Biochemist: The target is a polyketide cyclase from Roseobacteraceae: MRHPLSQACHAGKPHGQGARQFARFQGVPHQCRLQVRERVVKRTLTFRHVYPVDPDRLFELVTDLDTLEAVTKPWMRFDHLPSGPVREGQVIDVDMSLFGLFPARPYKIVVTKCAGSQHVMTSDETGMGSHLVHMLEVHPSGEGSAELVDRIEVEAGWAAPLVAMWLWLTHRWRHHVRLRLLRRLAEQPE

The starting minibinder is: MKGRKSIKELVEELKENGLENEDDLEDFIADLDNEIEITEDGKTKIIKYPAKEVLEFFYKLFFKK

Co-folded model of the target and the binder:
């Protein structure tokens, strides 16, 4: 049984009150006690998508900033996004807008790991009231196919459900667009 | 249009022009499922969002006349 303790109030430490409240809180009005720990509960979203290309090609595609820009339209627009493949240690400061909703706001992406031989990339993203740790892996998935796994740890406070819905939308959309792109690549006349 | 295009050339076209066919957005919405895999406190569960229905509502509102 998990209690999402979420409030820091002046009454954070019940010294001599003991804590017989557990039975009462479960049978009666509420769990209004605060989460007094410094730790934030982390929620990790996992997206798994299969593509009809080998792992090296897929990793190259999903770690290129030009492709990132192309596959997130029209849901997100980036101003001042660099081009080309990401590099480990790269710091990317952009202005990001959710098309039709808000003006562009600062957004920072730090590539904390990029290991092409292992098909792993990790980034730290902050902005729009959230902090995301994005862990990307590519695995073989049968002959001529590869699986992209996106794991995203989300810290967004009360906005976390909205961020999760947005991440779901954008990652499903990216998958759709990447499949279209790869189909076009494969179906070109010689 | 000339010979075969590289993946980079196709990406550049996509950046400039977007998807070629508005029906692709409809296909995207039709194929969505409402499930998302979430891990919290070391336990993994699948949560269902009513996100397809919300997307269909916004699609009609903003992209259809």
């Amino acid at each position: 049984m998990r209690h999402p303790l979420s409030q820091a109030c002046h009454a954070g430490k019940p010294h001599g009150q003991g804590a017989r409240q557990f039975a009462r809180f479960q049978g009666v009005p509420h769990q209004c006690r605060l989460q007094v720990r410094e730790r934030v509960v982390k929620r990790t979203l996992t997206f798994r998508h299969v593509y009809p290309v080998d792992p090296d090609r897929l990793f190259e595609l999903v770690t290129d900033l030009d492709t990132l820009e192309a596959v997130t339209k029209p849901w997100m627009r980036f101003d001042h996004l660099p081009s080309g493949p990401v590099r480990e240690g790269q710091v990317i400061d952009v202005d990001m807008s959710l098309f039709g909703l808000f003006p562009a706001r600062p957004y920072k992406i730090v590539v904390t790991k990029c290991a092409g031989s292992q098909h792993v990339m990790t980034s730290d993203e902050t902005g729009m009231g959230s902090h995301l740790v994005h862990m990307l892996e590519v695995h073989p998935s049968g002959e001529g196919s590869a699986e992209l796994v996106d794991r995203i740890e989300v810290e967004a406070g009360w906005a976390a459900p909205l961020v999760a819905m947005w991440l779901w939308l954008t990652h499903r959309w990216r998958h759709h667009v990447r499949l279209r792109l790869l189909r076009r690549l494969a179906e070109q006349p010689e | 249009m000339k010979g075969r295009k590289s993946i980079k050339e196709l990406v550049e076209e996509l950046k400039e022009n977007g998807l070629e066919n508005e029906d692709d957005l409809e296909d995207f919405i039709a194929d969505l499922d409402n499930e998302i895999e979430i891990t919290e406190d070391g336990k993994t569960k699948i949560i269902k969002y009513p996100a397809k229905e919300v997307l269909e509502f916004f699609y009609k509102l903003f992209f259809k006349k």

Structural biologist: All the structures and outcomes here are computed, and none has been measured.

Biochemist: What does L19F/F28Y do, in the binder's first and second helices?

Structural biologist: The mutant is predicted to bind more weakly, so the starting design stays. F19 keeps leucine's contacts with the target's W173 and V177 and adds R180. Y28 hydrogen-bonds to the target's backbone at L169 and W173 but no longer packs against L169. A hydroxyl may suit this largely hydrophobic patch poorly, though neither swap is isolated.

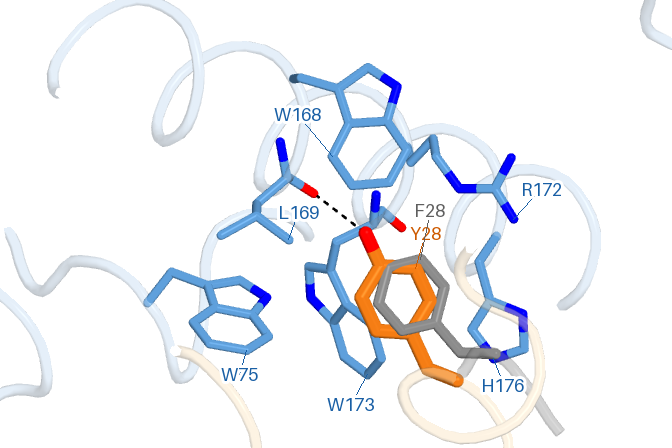
F28Y beside the target's L169, R172, W173 and H176, with the old side chain gray, the new one orange and target residues blue. In every panel, a dashed line is a polar contact in that particular model; only those that persist from model to model count as bonds in the text.

Biochemist: How about K5M/E37Q/D41S?

Structural biologist: Predicted affinity is essentially unchanged, and the swaps are not kept. In the binder's opening loop, M5 removes a like charge near the target's R184 but loses a backbone hydrogen bond to Q188. On the strand, Q37 keeps its backbone pairing with the target's T46 and gives up the salt bridge to R48. Loop position 41 stays peripheral. The pose shifts, and gains and losses may cancel.

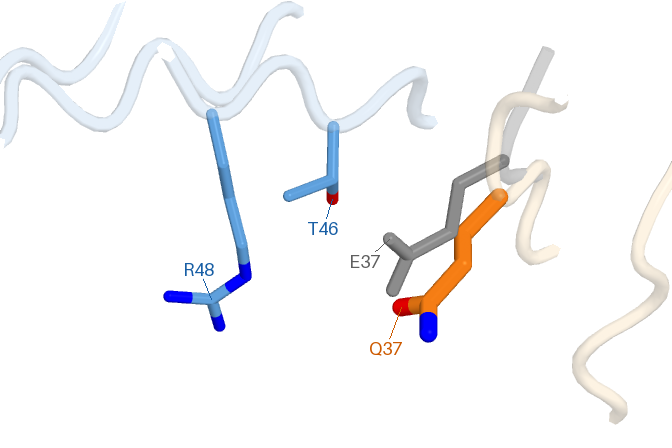
E37Q with the target's T46 and R48.

Biochemist: And V11N/D41Q, in the first helix and that loop?

Structural biologist: It ranks lower. V11 lies against the target's D66 and L181, whereas asparagine retains only D66, and the binder's I7 loses L181 and L185. Q41 merely grazes the target. A polar amide probably suits this leucine-lined surface less well than valine.

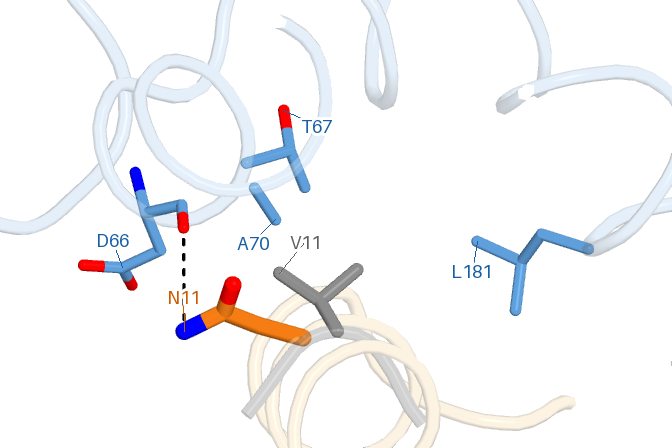
V11N with the target's D66, T67, A70 and L181.

Biochemist: What happens with R4T/E40M?

Structural biologist: The predicted effect is negative, and the pose moves. In the opening loop, R4 hydrogen-bonds to the backbone of the target's L185 and rests against Q188 and E190, while the shorter threonine makes no lasting contact. On the strand, M40 trades a salt bridge with the target's R43 for packing against R43 and L45. Either loss could matter.

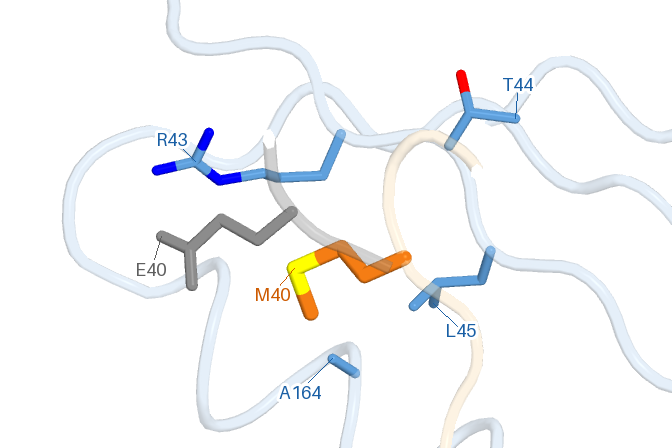
E40M near the target's R43 and L45, with the old binder laid onto the new pose.

Biochemist: What about A30F, in the second helix?

Structural biologist: It is predicted to bind more tightly and becomes the best design so far. Neither alanine nor phenylalanine steadily touches the target, although the binder's L55 gains contact with the target's W75. The effect may be indirect, since the local contacts don't explain it.

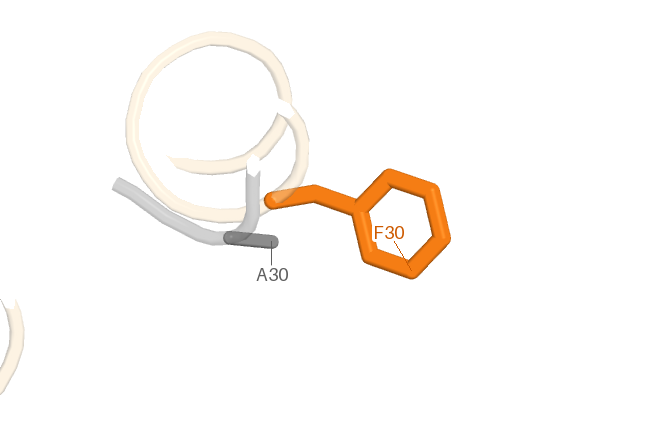
A30F, with no target residue close enough to draw.

Biochemist: On that background, what does L19F/F28L/D33N do?

Structural biologist: Predicted affinity falls. F19 touches the target's V177 and R180, as leucine does. L28 keeps the target's R172 and W173 but loses L169 and H176. In the loop after the second helix, N33 retains its backbone hydrogen bonds but cannot form aspartate's salt bridge with the target's R172. The reduced coverage at 28 is a plausible cause, though not a proven one.

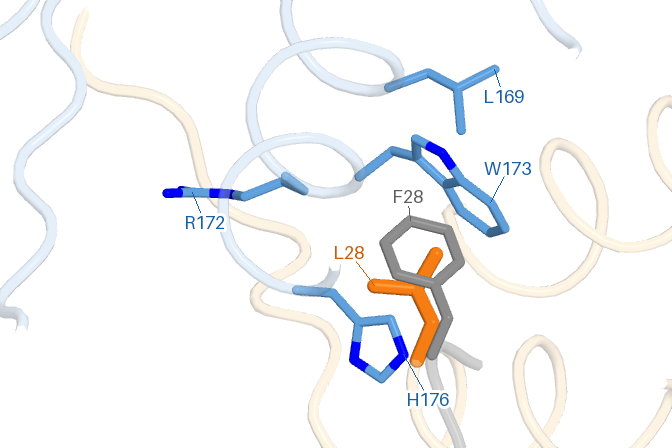
F28L with the target's L169, R172, W173 and H176.

Biochemist: And E35M/I36N/E37V, along the binder's strand?

Structural biologist: That mutant is predicted to bind far worse. M35 adds packing against the target's R172, but N36 loses isoleucine's hydrophobic contacts with L45 and F47 and only brushes W168. V37 has neither the backbone pairing with the target's T46 nor the salt bridge to R48. The strand seems to lose its anchorage.

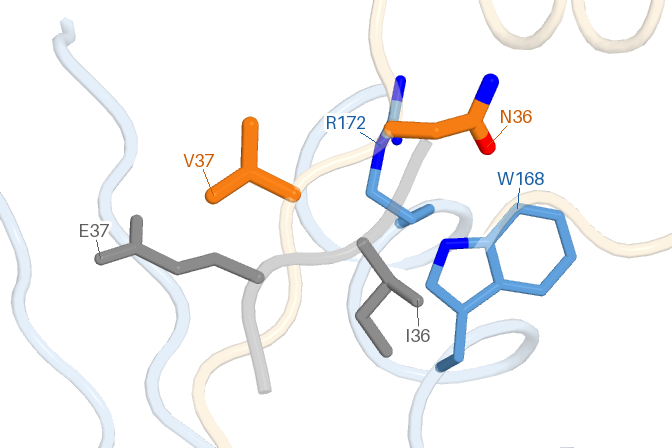
I36N/E37V near the target's W168 and R172, with the old binder laid onto the new pose.

Biochemist: What does N17V do, in the first helix?

Structural biologist: It ranks far lower. Valine meets the target's R184, where asparagine has no stable contact, but the binder's R4 and K5 lose their hold on the target's Q188. The swap may displace the opening loop, although the size of the drop is hard to explain.

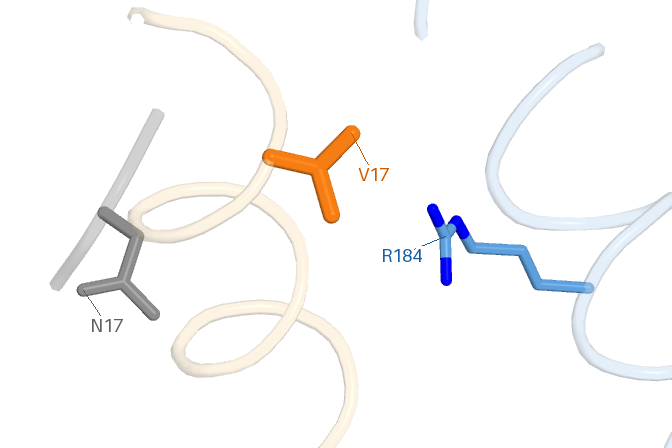
N17V beside the target's R184, with the old binder laid onto the new pose.

Biochemist: And G3F, in the opening loop?

Structural biologist: Predicted affinity falls sharply. Glycine makes no steady contact, while phenylalanine reaches the target's R57, L182 and L185. Meanwhile the binder's I7 comes away from the target's L181 and L185, and K5 loses its hydrogen bond to Q188. The ring may compete with existing packing, or the loop may need glycine's flexibility.

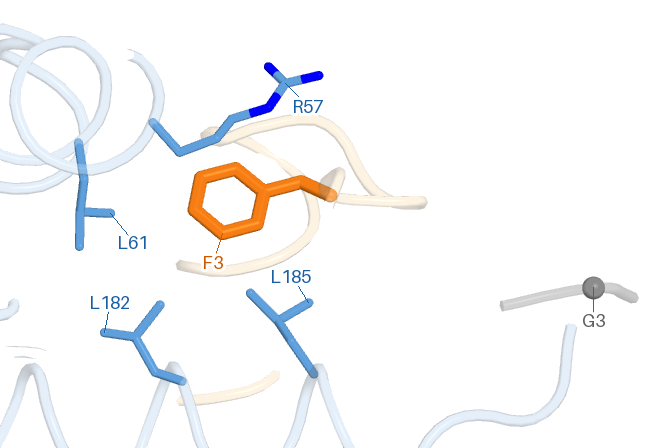
G3F with the target's R57, L61, L182 and L185, the old binder laid onto the new pose.

Biochemist: How does D24L/D33N/I36L fare?

Structural biologist: It is predicted to bind better and is now the best design so far. In the second helix, L24 gives up a salt bridge with the target's R180 but packs against both R180 and H176. N33 again loses the salt bridge to R172. On the strand, L36 keeps the target's L45, F47 and W168 and adds A164. The binder's F58 and F63 also gain hydrophobic contacts. Broader packing may outweigh the lost charge pairs, but no single swap can take the credit.

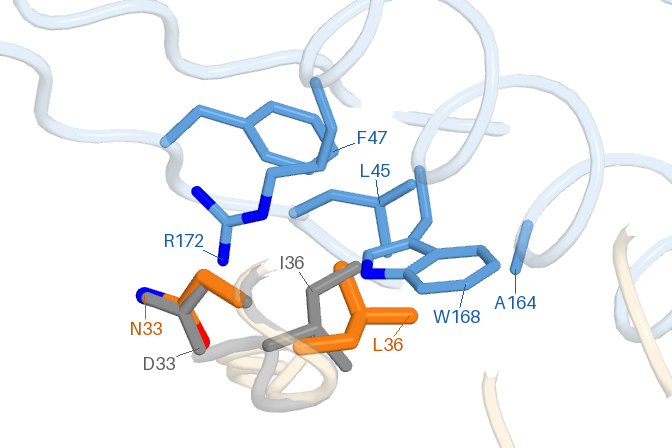
I36L/D33N with the target's L45, F47, A164, W168 and R172.

Biochemist: Building on that, what about N21D, in the loop between the first two helices?

Structural biologist: The predicted effect is strongly negative. Aspartate forms a salt bridge with the target's R180, where asparagine has no regular partner. However, the binder's L10 loses the target's L181, and V11 loses D66. The charge pair may pull the first helix out of position.

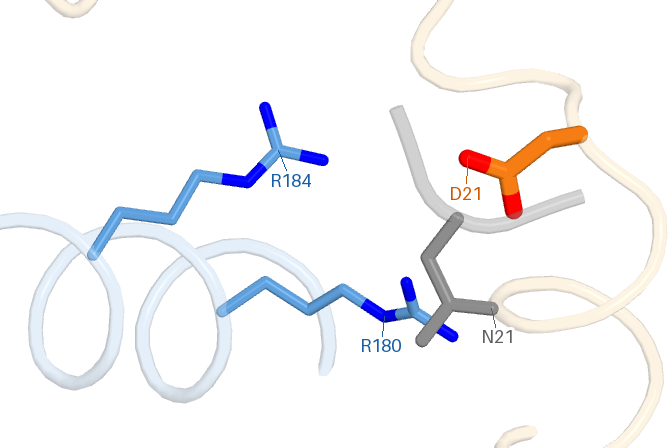
N21D near the target's R180 and R184, with the old binder laid onto the new pose.

Biochemist: What comes of L19F/V54A?

Structural biologist: It is predicted to bind more weakly. L19 now scarcely reaches the target, and F19 packs against W173 and V177. But in the third helix, A54 loses valine's contacts with the target's M165 and W168, and the binder's F58 loses L162. Alanine is probably too small for that hydrophobic patch.

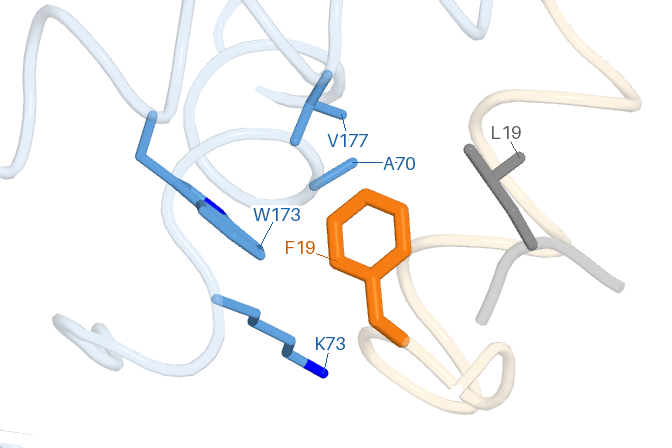
L19F near the target's A70, K73, W173 and V177, with the old binder laid onto the new pose.

Biochemist: And K5E/E35Y/I38T?

Structural biologist: It ranks far lower, and its placement is too uncertain to describe new contacts. In the best design so far, K5 and E35 make backbone hydrogen bonds to the target's Q188 and R172, respectively, and the strand's I38 lies against R43 and L45. Threonine could weaken that packing, but the cause is unresolved.

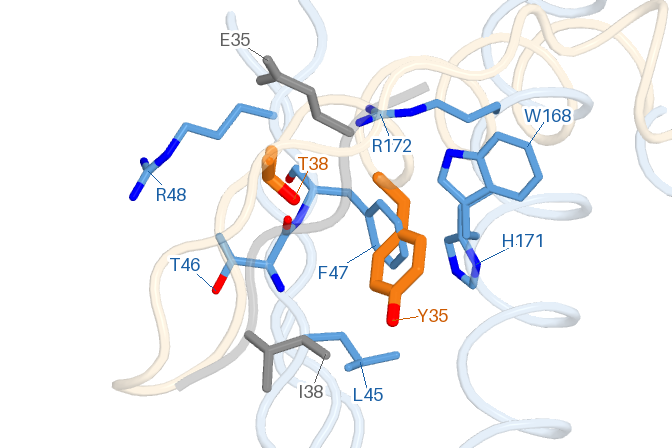
I38T/E35Y near the target's L45, F47, W168 and R172, with the mutant laid onto the earlier design's pose.

Biochemist: What does L19R/N34G/F62W do?

Structural biologist: Predicted affinity falls. R19 finds no steady partner, and loop position 34 only skims the target's W168 with either residue. In the third helix, F62 nestles among the target's L98, F99, L101 and W166 and pairs with the backbone of G100. Tryptophan touches P74, F99 and G100 instead and loses that pairing, so it may be too bulky for the pocket.

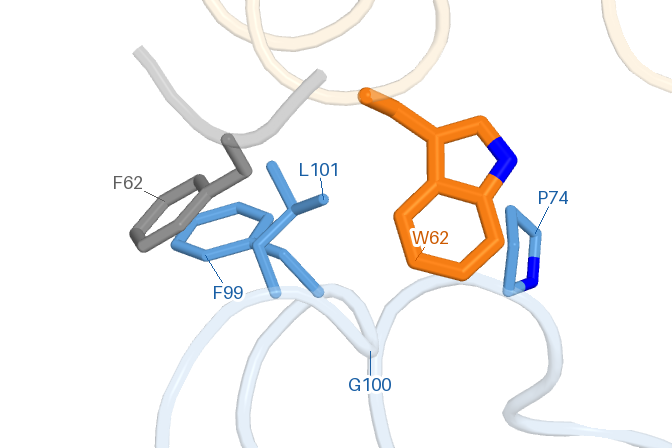
F62W with the target's P74, F99, G100 and L101, the old binder laid onto the new pose.

Biochemist: How about L19F/L32K?

Structural biologist: This mutant ranks higher and becomes the best design so far. F19 settles against the target's P74, W75 and W173, a ring-rich surface well suited to phenylalanine. In the loop, K32 gives up leucine's packing against the target's W168 and R172, while the binder's F28 and D31 gain backbone hydrogen bonds to R172. L19F also appears in mutants that rank lower, so any benefit seems to depend on the accompanying swaps.

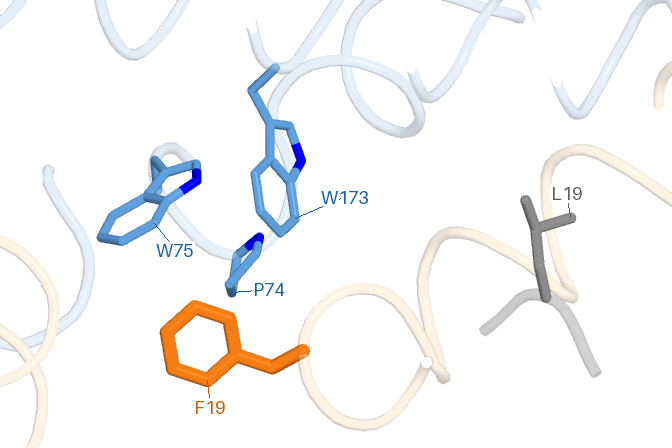
L19F with the target's P74, W75 and W173, the old binder laid onto the new pose.

Biochemist: And F28L alone, on that design?

Structural biologist: It is predicted to bind far more weakly, so it is not kept. Leucine retains the target's R172 and H176 but loses L169, W173 and the backbone hydrogen bond to R172. The binder's F19 also slips off the target's P74, W75 and W173. The ring at 28 appears to both fill its own site and support that neighboring contact.

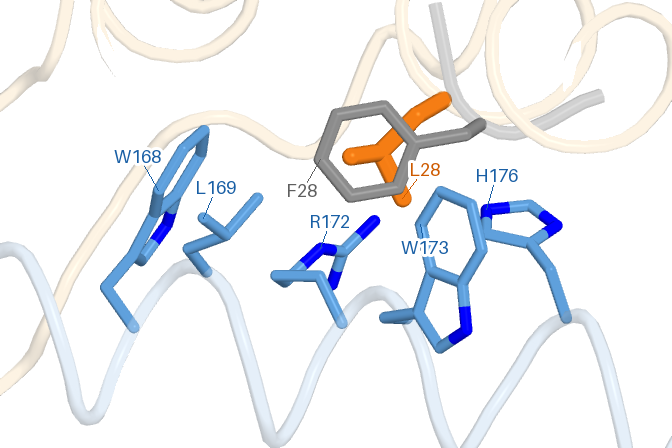
F28L with the target's W168, L169, R172, W173 and H176.

Biochemist: Which design is best overall?

Structural biologist: The one carrying L19F/D24L/A30F/L32K/D33N/I36L. It is predicted to bind far better than the start, with a confidently modelled interface. Its sequence is: MKGRKSIKELVEELKENGFENEDLLEDFIFDKNNELEITEDGKTKIIKYPAKEVLEFFYKLFFKK

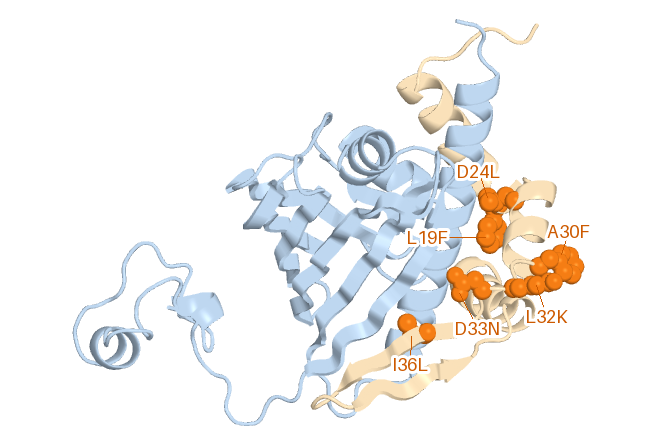
The final complex, with the target pale blue, the binder pale orange and the side chains that differ from the start as orange spheres.

Biochemist: So what does this target want from a binder?

Structural biologist: The predictions favor broad hydrophobic coverage of the target's helix from L162 to L185. The clearest preference is phenylalanine at binder position 28, against the target's L169, R172, W173 and H176. Combined swaps suggest valine at 11, leucine at 24, valine at 54 and phenylalanine at 62, with phenylalanine at 19 where it can reach the target's P74 and W75. Phenylalanine at 30 is favored too, for unclear reasons.

On the binder's strand, the predictions favor an aliphatic side chain at 36 against the target's L45 and F47, with the backbone of 37 and 39 paired to the target's T46 and T44. Salt bridges remain from the binder's E13, K15 and E40 to the target's R184, E69 and R43, respectively, while those from 24 and 33 appear dispensable.

They disfavor shrinking 28 or 54, making 11 or 36 polar, and enlarging 62. They also warn against adding a contact at the expense of existing ones, as phenylalanine at 3, valine at 17 and aspartate at 21 each do.